User: The target is the bacterial sulfur carrier protein ThiS: MKLVQVTVNGEARDVEEGSTVRALLESLGLGDTLVAVERNREIVPRAQHATATLSGGDRVEVVHFVGGG
The starting binder is this nanobody: QVQLVESGGGLVQPGGSLRLSCAASGFTIGSGGVRYIGWFRQAPGQGLEAVAAIDNIRDTLFYADSVKGRFTISRDNSKNTLYLQMNSLRAEDTAVYYCAAWISDEDDPSDIWEYWGQGTLVTVSS

Structure prediction before any mutation:
């Protein structure tokens, strides 16, 4: 099992190599929360969360636009 | 097919105003299936930021702290259009602004579809 480092909202975070955006959101407690996701300055729509994979050095923004959850 | 088209961006001086429009087609903007619809922005070299949204699950509006009191989100169901009124604009409001919607599937309400517009550029500069 190999960890790679990504940046999530400006903070470094280790994830398993080949992890999906969906898996990242679940690890953040946001699996059931509607969020907007941007990876490397490109929007990753919800339909792609389960297939879009993370690589070392990826910059991910997870945008919460819903108050409290 | 669902489509969101933003317009109304442009160059404006600090302190000025703009109104952005997001014309929706392929769904009714006021329908119960629309869970969230709102505005996001991305400034040059910065990450995506949520600006304002209509939250139909909690029956409330969202505004980022940086825009409260200056921006107003609204919609006109007769024109199927979402608006963002931007007043007292500042240089830091310079960004590409996107309209986006999260819509529940008619056959499976737990299935949420996400749609984005192409973006409209707002430049605030003297």
């Amino acid at each position: 099992m190999k960890l790679v480092q990504v940046t999530v909202n400006g903070e470094a975070r280790d994830v398993e190599e080949g992890s999906t955006v969906r898996a990242l959101l679940e690890s953040l407690g946001l699996g059931d929360t509607l969020v907007a996701v941007e990876r490397n300055r490109e929007i990753v729509p919800r339909a792609q969360h389960a297939t879009a994979t993370l690589s070392g050095g990826d910059r991910v923004e997870v945008v919460h636009f819903v108050g409290g959850g | 097919q669902v489509q969101l088209v933003e317009s109304g961006g442009g160059l404006v001086q600090p302190g000025g105003s703009l109104r952005l429009s997001c014309a929706a087609s392929g769904f009714t903007i006021g329908s119960g299936g629309v869970r969230y619809i709102g505005w996001f922005r991305q400034a040059p070299g910065q990450g995506l930021e949520a600006v304002a949204a209509i939250d139909n699950i909690r029956d409330t509006l969202f505004y980022a702290d940086s825009v409260k009191g200056r921006f107003t989100i609204s919609r006109d169901n007769s024109k199927n259009t979402l608006y963002l009124q931007m007043n007292s604009l500042r240089a830091e409001d310079t960004a590409v602004y996107y309209c986006a919607a999260w819509i529940s599937d008619e056959d499976d309400p737990s299935d949420i579809w996400e749609y984005w517009g192409q973006g409209t550029l707002v430049t605030v500069s003297s």
Where do they meet?

Advisor: The binder covers a hydrophobic patch formed by target L34, A36, I43, V63 and F65, and also reaches target E38, P45, R46 and the C-terminal tail. Numbering is sequential along each chain, with no antibody scheme. Every structure and effect on binding described here comes from computation rather than experiment.

User: If the binder carries E114R in the first round, does binding get stronger?

Advisor: No, it is predicted to weaken greatly. Binder E114, in CDR3, rests against target P45 and R46 and hydrogen-bonds to the R46 backbone. The arginine variant has no reliable pose, plausibly because a long, positive side chain fits poorly beside target R46.

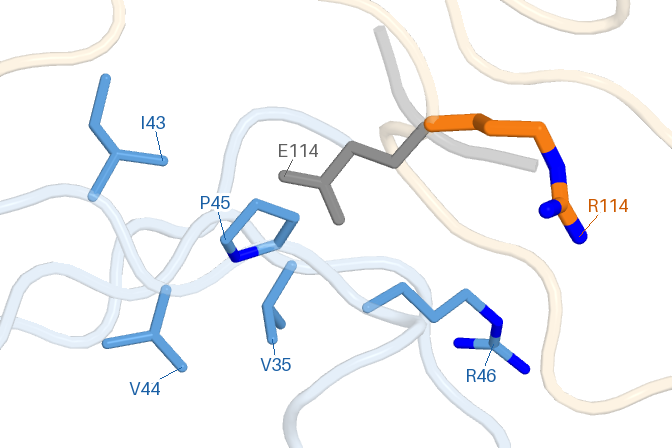
E114R laid onto the earlier pose near target P45 and R46, with the old side chain gray, the new one orange and target residues blue. Each close-up shows one of several predicted models, with close polar atoms joined by dashes; the discussion ignores those that don't recur across predictions.

User: How does W102I change affinity?

Advisor: It probably lowers it. Binder W102, also in CDR3, spans target L34, A36 and F65. Isoleucine is hydrophobic too but may be too small to cover them, though its placement is uncertain.

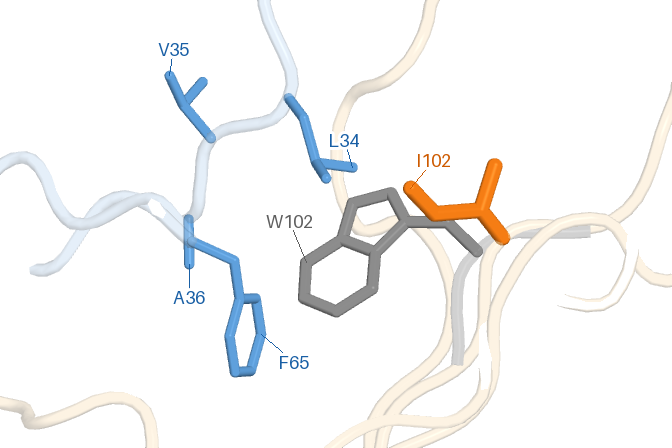
W102I beside target L34, A36 and F65.

User: With E114H, is the complex more or less stable?

Advisor: Far less stable, by prediction. No dependable pose emerges. Histidine replaces a carboxylate with a mostly neutral ring, which may be a poorer partner for the backbone of target R46.

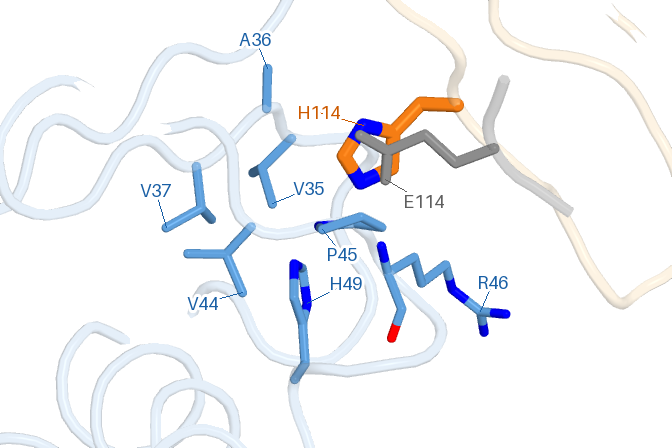
E114H beside target P45, R46 and H49.

User: Does F62Y make the binder hold on any differently?

Advisor: Not really; the modelled hold is about the same. Binder F62, in CDR2, touches target F65, whereas tyrosine keeps no consistent contact. That touch seems to contribute little.

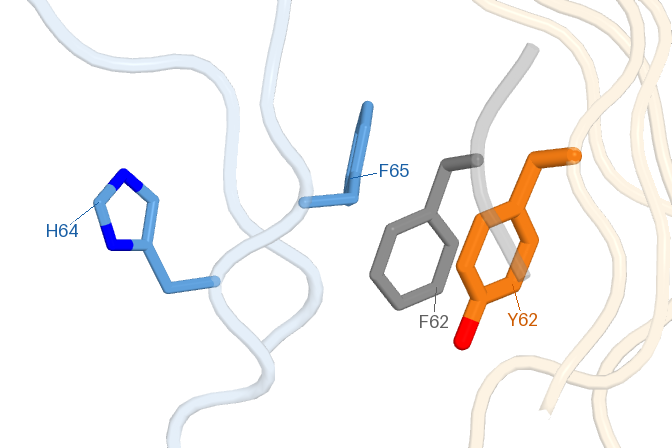
F62Y near target H64 and F65.

User: Would W102Y strengthen binding?

Advisor: No, it is expected to weaken instead. Tyrosine remains aromatic, but its single ring may not bridge target L34, A36 and F65 as tryptophan does. Its pose is too uncertain to tell.

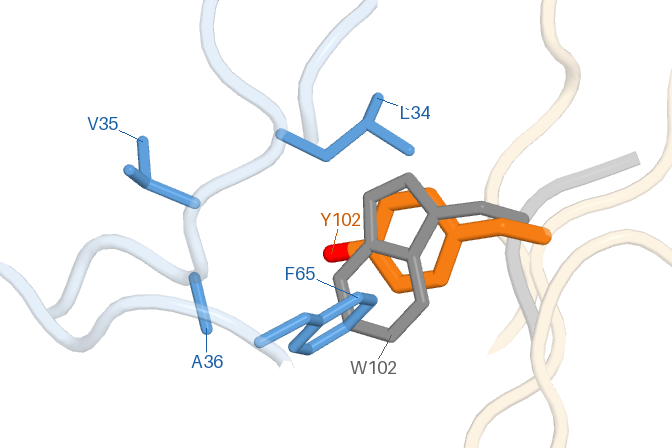
W102Y beside target L34, A36 and F65.

User: What does R58W do to affinity?

Advisor: It probably leaves it unchanged. Binder R58, in CDR2, lies against target V66 and hydrogen-bonds to the backbone of target G67. Tryptophan keeps neither contact, suggesting that both are dispensable.

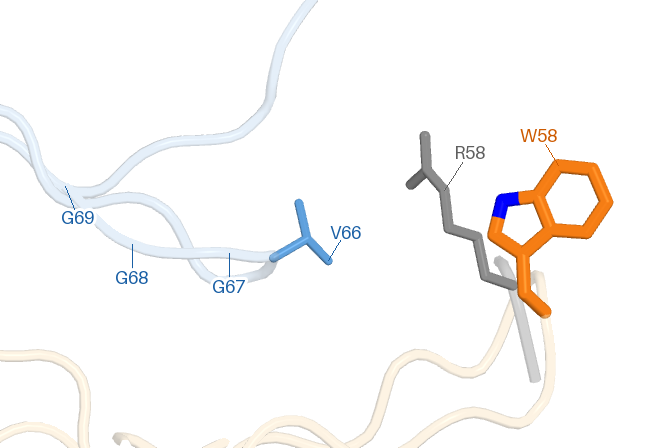
R58W near target V66 through G69.

User: Does A53L make the complex more or less stable?

Advisor: More stable, in the prediction. Binder A53, in CDR2, only grazes target F65, while leucine reaches far enough to pack against the ring, probably filling a hydrophobic gap. Elsewhere, binder Q42 gains a hydrogen bond to the backbone of target R41, binder Y98 meets target I43, and the backbone of binder I112 hydrogen-bonds to target R46. This becomes the best design so far, and A53L carries forward.

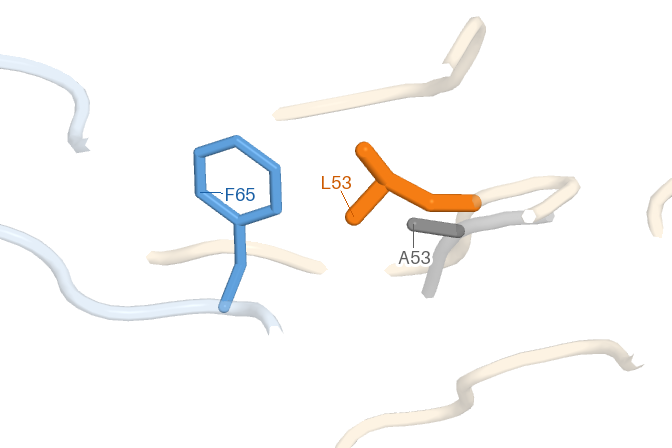
A53L beside target F65.

User: With I29V added, does the binder hold on differently?

Advisor: No, the computed hold is much as before. Neither side chain at this CDR1 position makes lasting contact with the target, so removing a carbon has little apparent consequence.

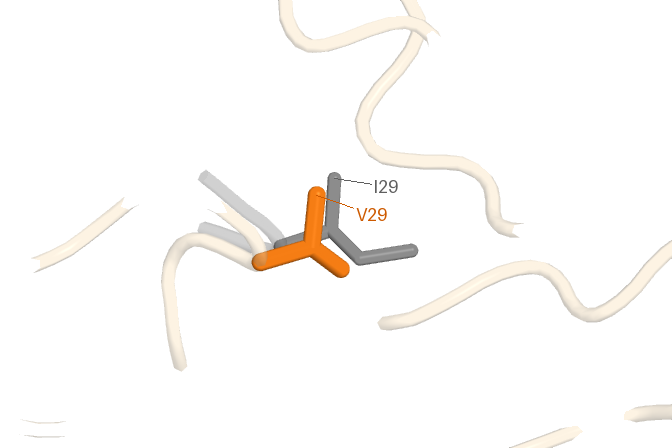
I29V, with no target residue close enough to show.

User: If the A53L design carries W102Y, does binding get stronger?

Advisor: No, predicted binding falls sharply. Here binder W102 contacts target L34 and F65, and the tyrosine variant again lacks a trustworthy pose. The added packing from binder L53 apparently cannot make up for losing the larger ring system.

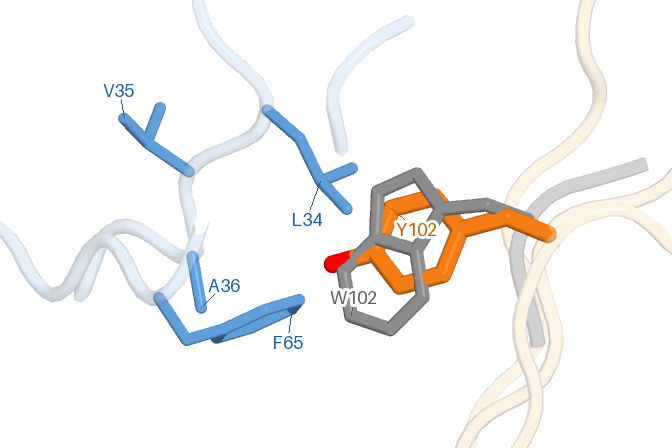
W102Y near target L34, V35, A36 and F65.

User: How does R58K affect affinity?

Advisor: It probably stays about level. In the best design so far, binder R58 hydrogen-bonds to the backbone of target G68 and touches target G69. Lysine keeps the charge but only brushes target G67. The glycine tail may be too flexible to offer a firm grip.

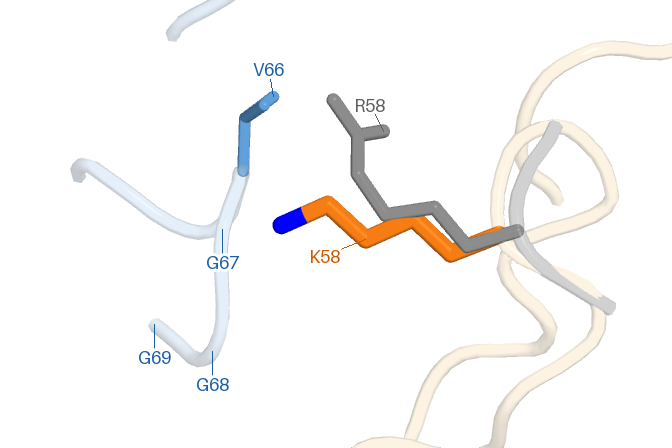
R58K near target G67, G68 and G69.

User: Is the complex more or less stable with Y36K?

Advisor: Less stable, as modelled. Binder Y36, in CDR1, lies against target L34, F65 and V66, and lysine keeps only L34 and F65. Binder F40 gains contact with target V63, but binder Q42 loses its bond to target R41 and binder Y98 leaves target I43. A flat ring likely suits this nonpolar surface better than a flexible, charged chain.

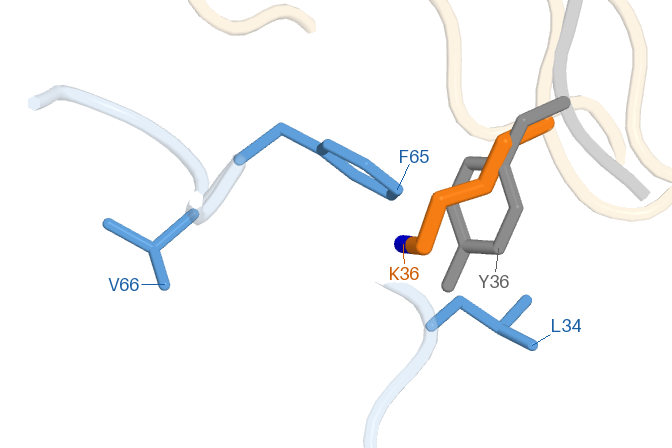
Y36K beside target L34, F65 and V66.

User: Does swapping in R58L alter the hold?

Advisor: Not appreciably, by prediction. Leucine rests on target G68, giving up arginine's charge and hydrogen bond at no evident cost.

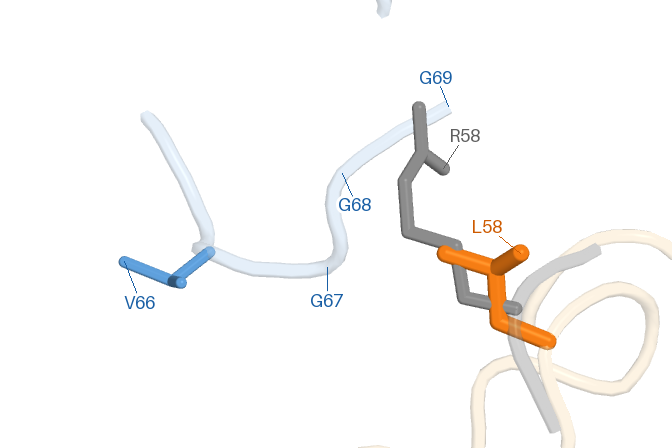
R58L near target V66 through G69.

User: Would R35H make binding stronger?

Advisor: Yes, it is predicted to get stronger. Neither arginine nor histidine at this CDR1 position consistently touches the target, so the contacts don't explain the gain. The best design so far now carries R35H and A53L.

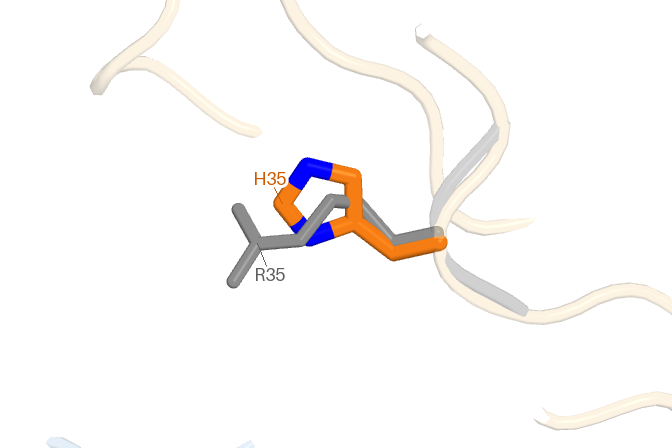
R35H, with no target residue near enough to draw.

User: How does L53M change affinity in this round?

Advisor: Probably very little. Methionine sits against target F65 as leucine does, so either medium-sized hydrophobic side chain seems adequate. Leucine stays.

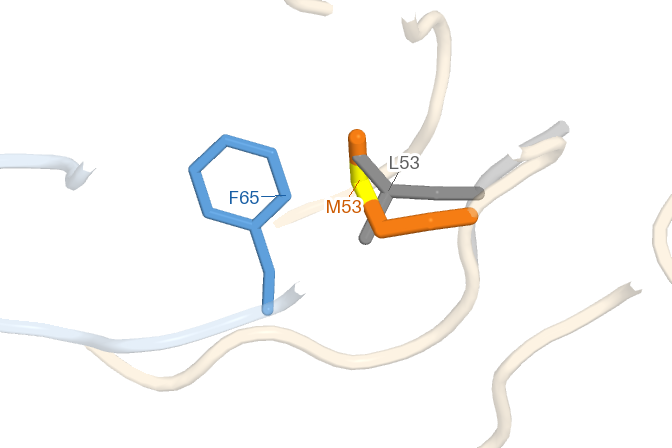
L53M beside target F65.

User: On this design, does F62Y make the complex more or less stable?

Advisor: About equally stable, in the model. Binder F62 now touches target G68, and tyrosine again finds no regular partner. The position appears peripheral.

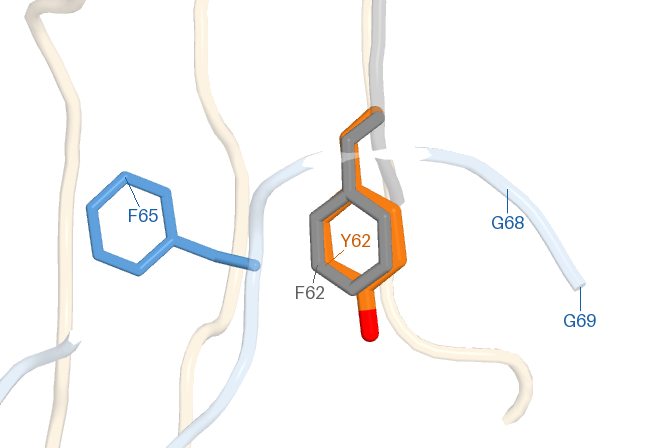
F62Y near target F65, G68 and G69.

User: Does the E114Y variant hold on any differently?

Advisor: Yes, it is expected to lose much of its hold. Glutamate hydrogen-bonds to the backbone of target R46, whereas the tyrosine variant cannot be placed reliably. A bulky, neutral ring may be unable to reproduce that bond.

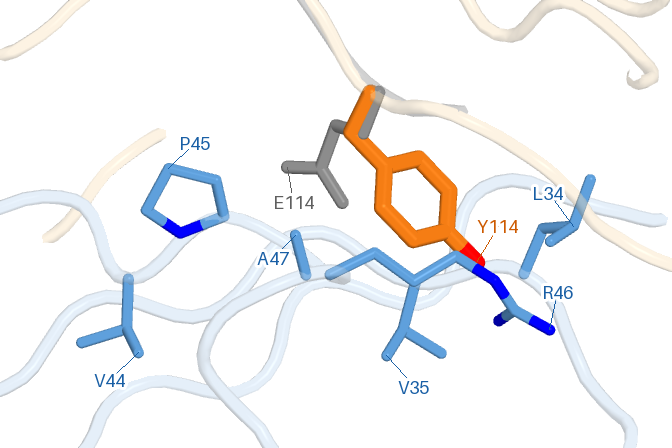
E114Y laid onto the earlier pose, near target P45, R46 and A47.

User: Would binding get stronger with E114L?

Advisor: No, computed binding is far weaker, and the pose is uncertain. Leucine's side chain cannot hydrogen-bond, which suggests that nonpolar contact with target P45 and R46 is not enough here.

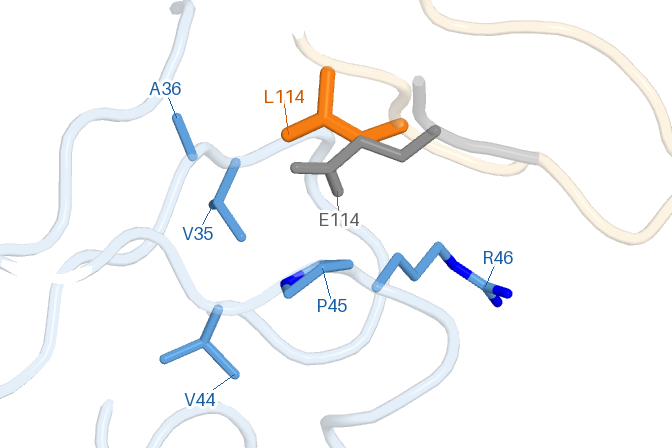
E114L beside target V44, P45 and R46.

User: What does E114D do to affinity?

Advisor: It probably raises it. Aspartate keeps the negative charge, the contact with target P45 and the hydrogen bond to the target R46 backbone, though it no longer packs against R46. That arginine now forms a salt bridge with binder D111 and contacts binder W113. Binder L48 gains contact with target I43 but loses its backbone hydrogen bond to target E38. The shorter acid may let CDR3 settle more closely around target R46. E114D joins the best design so far.

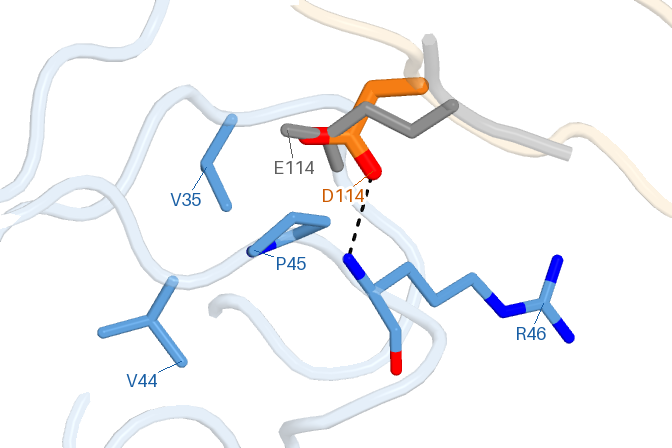
E114D beside target P45 and R46.

User: With R58H, is the complex more or less stable?

Advisor: Its predicted stability is about the same. Binder R58 now only skims target G67, and histidine is similarly loose against target G68 and G69. Arginine stays.

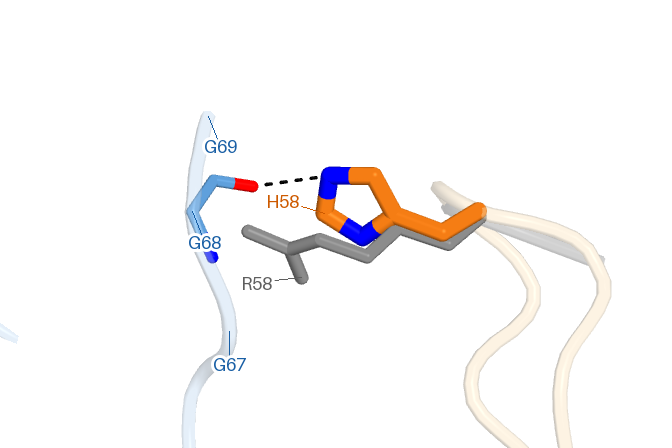
R58H near target G67, G68 and G69.

User: Which design is best overall?

Advisor: The one carrying R35H, A53L and E114D, which has a confidently modelled interface and is predicted to bind far better than the start: QVQLVESGGGLVQPGGSLRLSCAASGFTIGSGGVHYIGWFRQAPGQGLEAVALIDNIRDTLFYADSVKGRFTISRDNSKNTLYLQMNSLRAEDTAVYYCAAWISDEDDPSDIWDYWGQGTLVTVSS

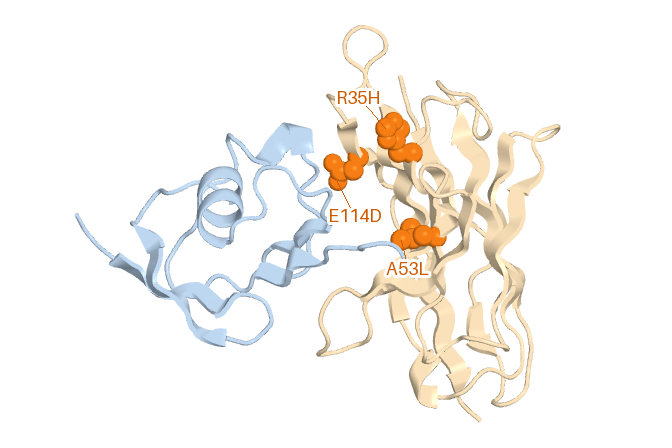
The final complex, with the target pale blue, the binder pale orange and the side chains changed by R35H, A53L and E114D as orange spheres.

User: So what does this target want from a binder?

Advisor: The predictions favor broad hydrophobic cover over target L34, A36 and F65: tryptophan at binder position 102, tyrosine at 36, and leucine or methionine at 53. Beside target P45 and R46, they favor an acid at binder position 114, preferably aspartate, with binder D111, I112 and W113 also engaging the arginine. Binder framework residues F40, L48 and W116 extend the nonpolar contact, and binder Q42 hydrogen-bonds to target E38, though no edit tests these supporting residues.

Histidine is favored over arginine at binder position 35 for reasons the contacts leave open, while the edits at 29, 58 and 62 make little difference. The predictions argue against shrinking binder W102, putting lysine at 36, leaving only alanine at 53 and, most consistently, giving up the carboxylate at 114.